The target is a helix-turn-helix (HTH) domain-containing protein from Bacteroidota, possibly a single domain of a longer chain.

Target sequence: MTFLEQLHLWQRMSGLIKRKATGPPEEFAKRLGLKRTALFRHLETLRSMGADIRYCRERQSYFFETDFEFRI

The binder is an 81-residue minibinder, starting from: SKRKKQYMKLLEEMEKFYKDDPEIRKLAKKVKDVVQGRKPEDWEDLVKELKKIIKESKKSGESTEKIFAKAILLAILIALA

Folding the sequences together gives this model.
């Protein structure tokens, strides 16, 4: 995986989280082509960039508790 | 700022991803140091250095991926000016 591909992954994750369209962890990982552990690692990376990412059981989606936009 | 925090983490991720490429790793560290500093002349000097390095990379036929990584560093530096 190139660094450009990693940037595109973070942009895609951020877009899905913003729209509350991720599904539960297993589905989110599968959609991204990731193992579950890799998904959690990338979620933590986004959190360290300032994203407050939480999971809603009712919506079955990750979401941003506060506004966050990933931009280069 | 929120954007500065995001770009600082991105620079750290670049350092890790390119740990086996001393040129890119060191450039990422230089950009981090300048973005954290308060000296505008250091910023301008690094912009000039990065532009020169990118030009030389294109002439020497360095991989598109490596040239893109250097362009990202330049874009971050310019965005936080």
């Amino acid at each position: 995986m190139t660094f450009l591909e990693q940037l595109h992954l973070w942009q895609r994750m951020s877009g899905l989280i913003k729209r509350k369209a991720t599904g539960p962890p297993e589905e989110f990982a599968k959609r991204l082509g990731l193992k579950r552990t890799a998904l959690f690692r990338h979620l933590e990376t986004l959190r360290s960039m300032g994203a407050d990412i939480r999971y809603c059981r009712e919506r079955q989606s990750y979401f941003f508790e506060t506004d966050f936009e990933f931009r280069i | 700022s929120k954007r500065k925090k995001q770009y600082m983490k991105l620079l750290e991720e670049m350092e890790k991803f390119y740990k086996d490429d001393p040129e890119i790793r060191k450039l990422a560290k230089k950009v981090k140091d300048v973005v954290q500093g308060r000296k505008p002349e250091d910023w301008e000097d690094l912009v000039k250095e990065l532009k020169k390095i990118i030009k030389e990379s294109k002439k020497s036929g360095e991989s598109t991926e490596k040239i893109f990584a250097k362009a990202i560093l330049l874009a971050i530096l310019i965005a936080l000016a």

The site on the target combines helical residues (F3, L4, Q6, L7, W10, T45, S48 and M49) with loop residues (M1, T2, G50 and F68 through I72). Structures and binding effects alike are computed by a model, not measured. The starting design cannot be placed on the target with confidence. Each round mutates the current lead, the best binder so far, and is compared with it.

Round 1 introduces L10I in the binder's first helix and E65Q in its fourth, and predicted binding is improved. A defined complex emerges, with I10 against target F70 and I72, and Q65 against target T2. One mutation reshapes a hydrophobic side chain and the other removes a charge, but their contributions cannot be separated. The pair becomes the current lead.

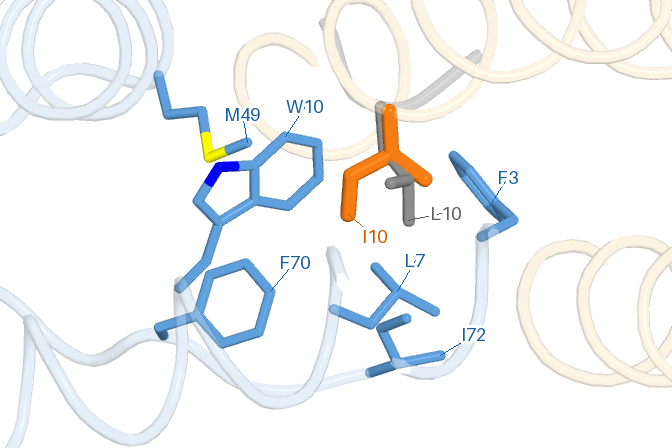
L10I near target L7, F70 and I72, with the old side chain in gray, the new one in orange and target residues in blue. In every panel, a dashed line is a polar contact in that particular model; only those that persist from model to model count as bonds in the text.

In round 2, R3V, K5Y, Q6W and M14L together are predicted to destabilize the complex severely. Binder R3 and Q6 had both hydrogen-bonded to the backbone of target R71, and Q6 also to that of target E69. Losing these polar links may be why no reliable placement remains. The lead is kept.

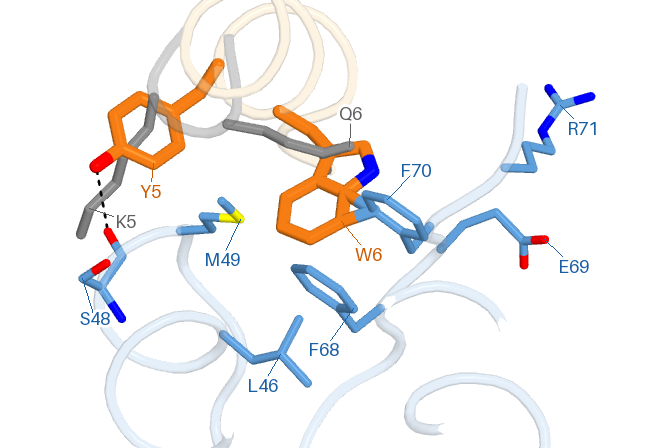
Q6W and K5Y beside target M49, E69, F70 and R71.

Round 3 combines K2N, Q6R, K9V and A79K, and the calculation strongly favors the result. N2 gains a hydrogen bond to the backbone of target G50, and K79 gains one to that of target I72. R6 lies along target M49 and F70 and retains the bond to the R71 backbone, while V9 covers target S48 and M49. Binder Y7 now reaches target I72, and binder R3 withdraws from the similarly charged target R71. Polar tips meeting backbone, with hydrocarbon covering the nonpolar surface, plausibly explain the gain. All four mutations are carried forward.

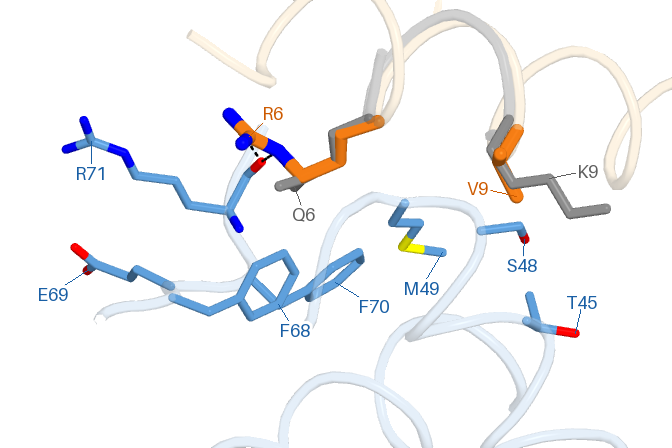
Q6R and K9V with target S48, M49, F70 and R71.

With K5R in round 4, predicted binding is essentially unchanged. The lysine rests against target S48 and M49, whereas the arginine touches M49 and G50 and hydrogen-bonds to the S48 backbone. An added hydrogen bond need not pay, perhaps because it merely replaces one with water. K5 stays.

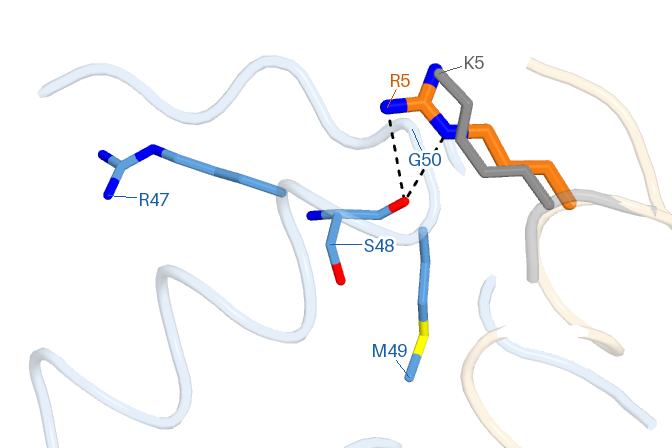
K5R next to target S48, M49 and G50.

Round 5 tests I72V in the binder's fourth helix, which is inferior by the score. The isoleucine contacts target L7, but the valine, one carbon smaller, meets target I72 instead. The extra reach toward L7 appears useful, and the isoleucine is retained.

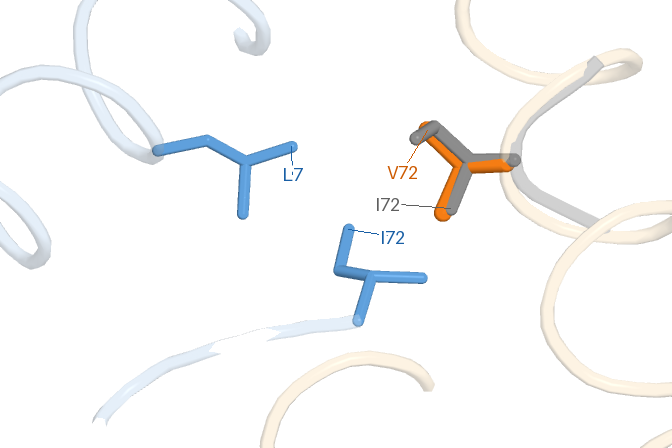
Binder mutation I72V with target L7 and I72.

V9L and I10Y, paired in round 6, greatly reduce predicted binding. The binder adopts a different pose, in which Y10 hydrogen-bonds to the backbone of target E69 and R71, while L9 loses target S48 and only grazes M49. The larger side chains probably do not fit the original arrangement, and neither is adopted.

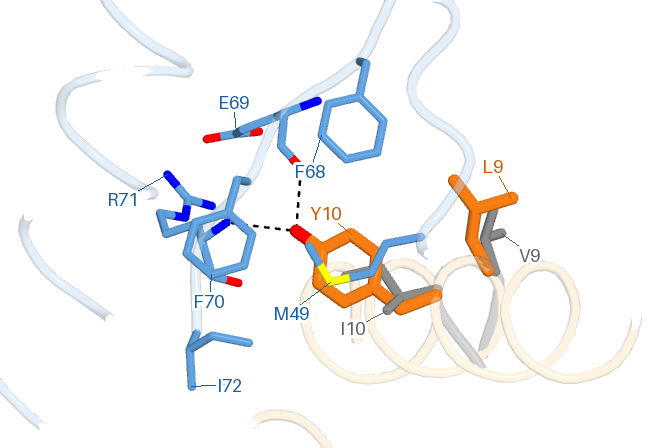
I10Y and V9L near target M49, E69, F70 and R71, with the old binder laid onto the new pose.

Round 7 brings Y18F and F68G, which are predicted to stabilize the complex. F18 keeps the tyrosine's contact with target F3, while G68 gives up most of the old ring's contact with target L4 and L7. In exchange, binder I10 reaches target L7, and Q65 hydrogen-bonds to the backbone of target F3 and L4. Removing bulk may let the binder settle against the start of this helix, where backbone NH groups typically lack partners. The double mutant becomes the current lead.

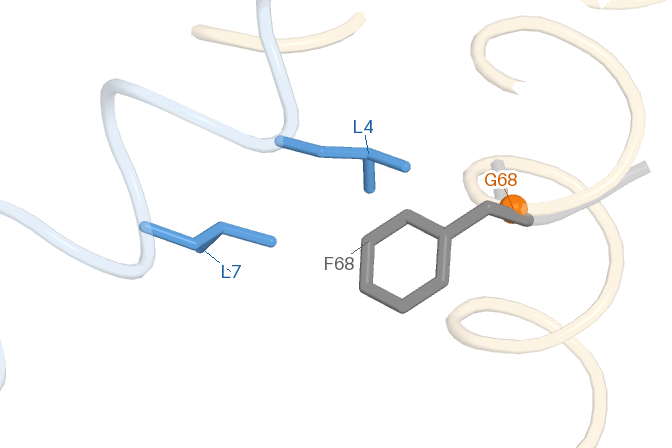
Binder mutation F68G beside target L4 and L7.

In round 8, R6W with K79R is strongly disfavored by the calculation. W6 lies against target E69, F70 and R71, but loses the arginine's contact with M49 and its bond to the R71 backbone. Although R79 bonds to the backbone of target I72, binder Q65 loses its hydrogen bonds to target T2 and L4. As in round 2, tryptophan seems a poor substitute for a flexible polar side chain here. The lead stands.

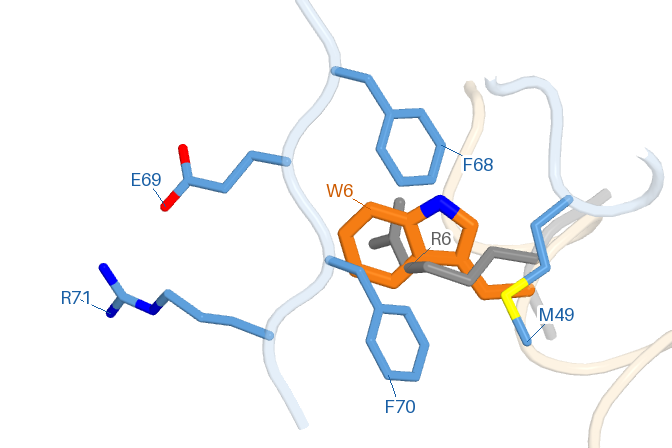
R6W with target M49, E69, F70 and R71.

Round 9 shortens two side chains through I10V and E13D, and predicted binding falls sharply. V10 still touches target L7 and F70 and adds I72, while D13 keeps target W10, adds F3 and hydrogen-bonds to target Q6. These contacts do not explain the loss. Both mutations are dropped.

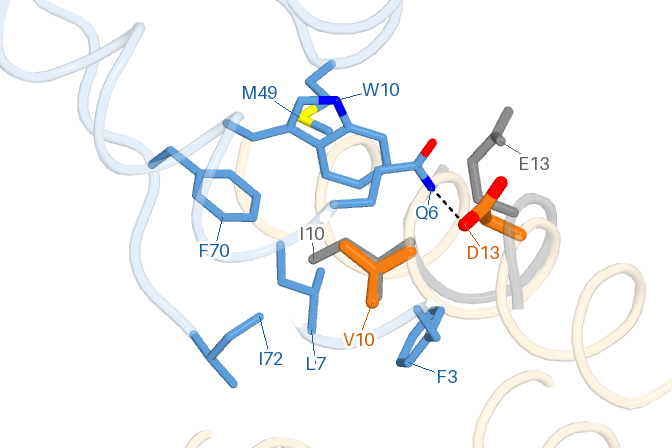
I10V and E13D among target F3, Q6, L7, W10 and F70.

N2A, K5R, E13Q and M14D make up round 10, and the variant is far inferior by the score. Its position on the target becomes uncertain. Alanine cannot make the side-chain hydrogen bond from N2 to target G50, and aspartate puts a charge where M14 met the ring of target F3. These are likelier causes than K5R, which was neutral alone. The lead is unchanged.

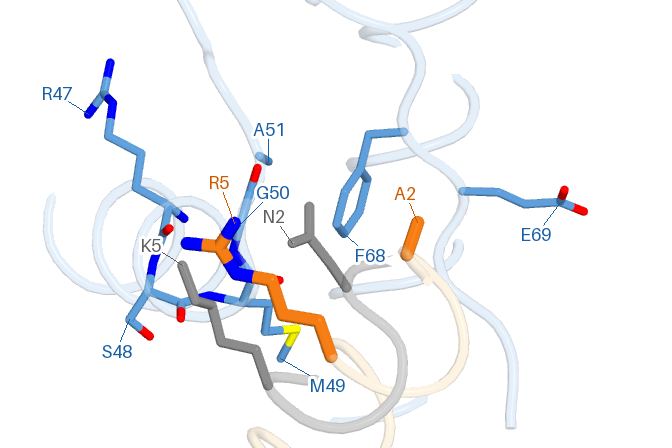
K5R and N2A near target S48, M49 and G50, with the variant laid onto the earlier design's pose.

For round 11, K5Y and I72A are predicted to destabilize the complex markedly. Y5 keeps target M49 and bonds to the S48 backbone, but A72 only brushes target L4 and L7, and binder Q65 loses its bonds to target T2 and F3. Though not isolated, the truncation fits round 5 in suggesting that binder position 72 needs its bulk. Neither mutation is kept.

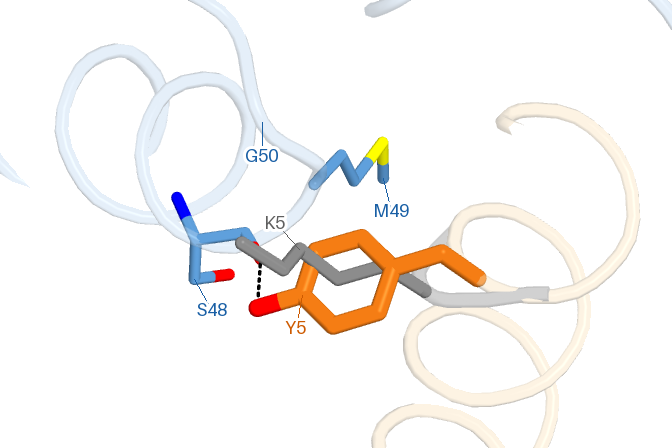
K5Y beside target S48, M49 and G50.

Round 12 pairs I10H with Q65M, and predicted binding is greatly reduced. No dependable complex is modelled. Histidine brings polarity to the position facing target L7 and F70, while methionine cannot reproduce the hydrogen bonds from Q65 to target T2, F3 and L4. Either mismatch could be responsible, and the variant is discarded.

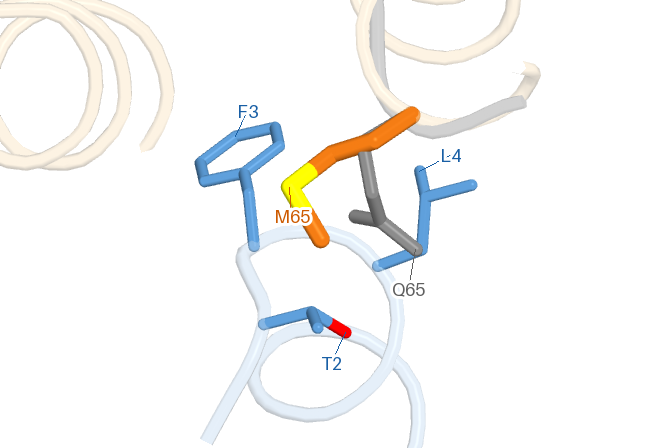
Q65M near target T2, F3 and L4, with the variant laid onto the earlier design's pose.

The calculation heavily disfavors Y7F, V9I, E13A and Q65L, combined in round 13. The binder again lacks a settled position. The original residues contact target I72, S48 and M49, W10, and T2 through L4, respectively. Leucine's inability to form the Q65 hydrogen bonds is one plausible cause among several. The lead holds.

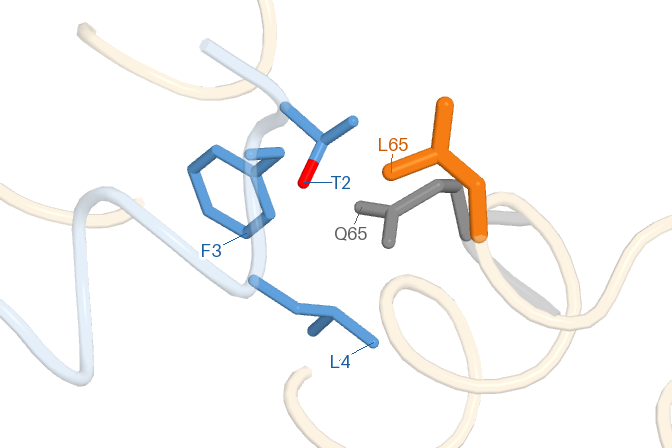
Q65L near target T2, F3 and L4, with the variant laid onto the earlier design's pose.

Round 14 makes the single mutation M14A, which is superior by the score. Alanine still touches target F3, while binder E13 gains a hydrogen bond to target Q6 and binder F17 reaches target M1 and Q6. A small nonpolar side chain apparently leaves room for its neighbors to engage. This variant becomes the current lead.

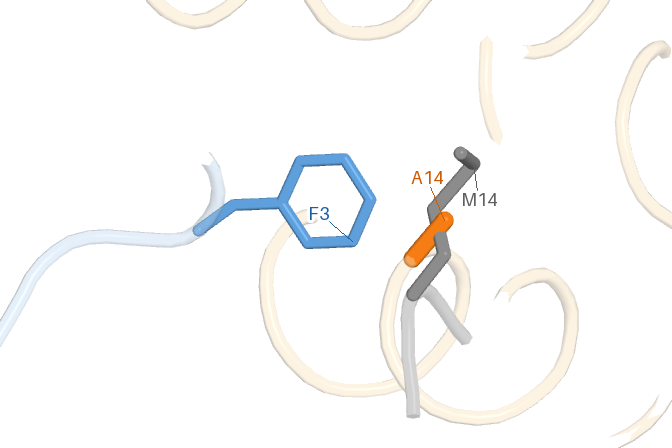
M14A beside target F3.

I10R, alone in round 15, is predicted to destabilize the complex drastically. The isoleucine had nestled against target L7 and F70, and with arginine the model finds no convincing placement. Burying a long, charged side chain among these hydrophobic groups is probably too costly, so I10 remains.

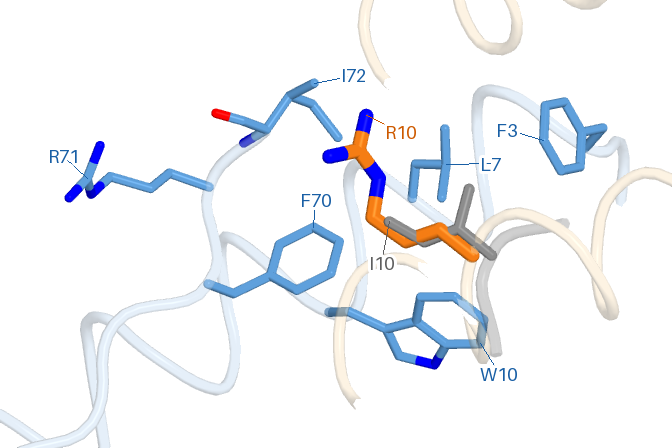
I10R near target L7, F70 and I72, with the variant laid onto the earlier design's pose.

Round 16 applies Q65H and K79I, and predicted binding is reduced. H65 still touches target T2 but makes none of the glutamine's hydrogen bonds. I79 preserves contact with target I72 and removes a positive charge near target R71, so the lost bonds seem the likelier cause. The lead is retained.

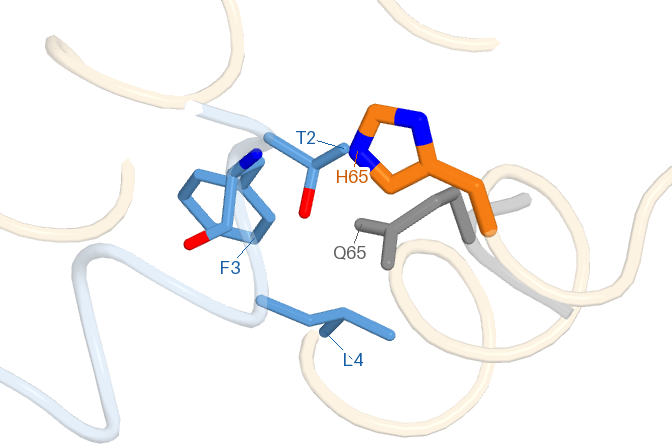
Q65H with target T2, F3 and L4.

In round 17, Y7F, E13L, Q65E and K79Y yield a design far inferior by the score. E65 preserves the glutamine's contacts, hydrogen bonds included. However, F7 and Y79 both lose hold of target I72, as does binder I72, and L13 touches target Q6 without hydrogen-bonding to it. Release of the target's C-terminal residue may account for much of the decline. None of these mutations is adopted.

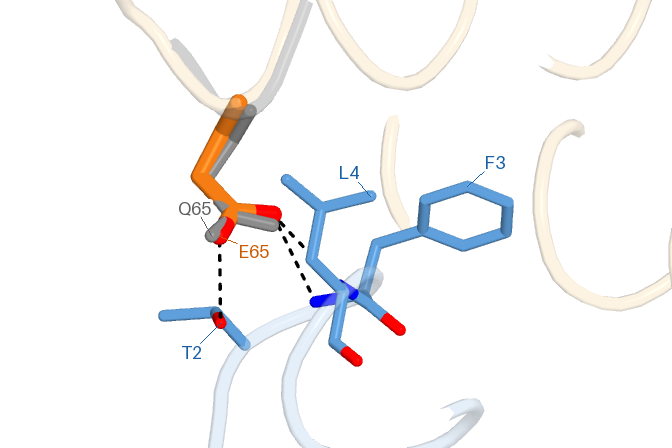
Q65E with target T2, F3 and L4.

The best design overall comes from round 14 and carries K2N, Q6R, K9V, L10I, M14A, Y18F, E65Q, F68G and A79K. Its interface is modelled with confidence, and its predicted binding is far better than that of the start.

Final sequence: SNRKKRYMVILEEAEKFFKDDPEIRKLAKKVKDVVQGRKPEDWEDLVKELKKIIKESKKSGESTQKIGAKAILLAILIKLA

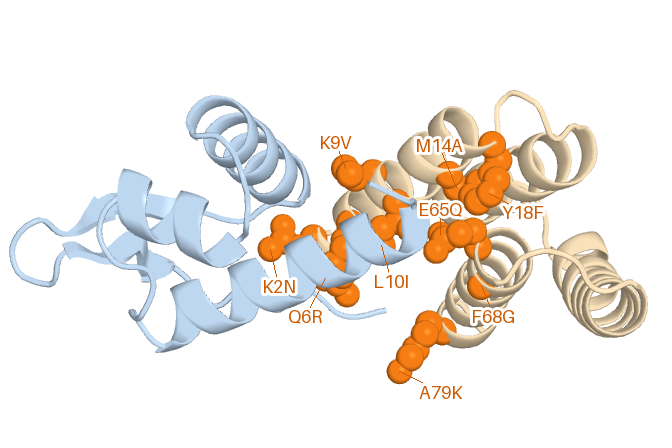
The whole final complex, with the target in pale blue, the binder in pale orange and side chains that differ from the start as orange spheres.

For this target, the predictions favor a hydrophobic center bordered by hydrogen bonds, supplied by the binder's first and fourth helices. Isoleucines at binder positions 10 and 72 cover target L7, with I10 also meeting F70. Target F3 is surrounded by the binder's small A14 and A69 and aromatic F17 and F18. Binder V9 and the stems of K5 and R6 cover target M49, while Y7 and K79 flank target I72.

At the edges, the favored designs use flexible polar side chains: R6 for the backbone of target R71, E13 for target Q6, and Q65 for target T2 and the backbone of F3 and L4. Glycine at binder position 68 accompanies those last backbone bonds. The clearest things to avoid, each tested alone, are arginine at binder position 10, a shorter side chain at 72 and methionine in place of alanine at 14. Evidence from combined mutations also argues against tryptophan at 6, other replacements for isoleucine at 10 and nonpolar residues at 65.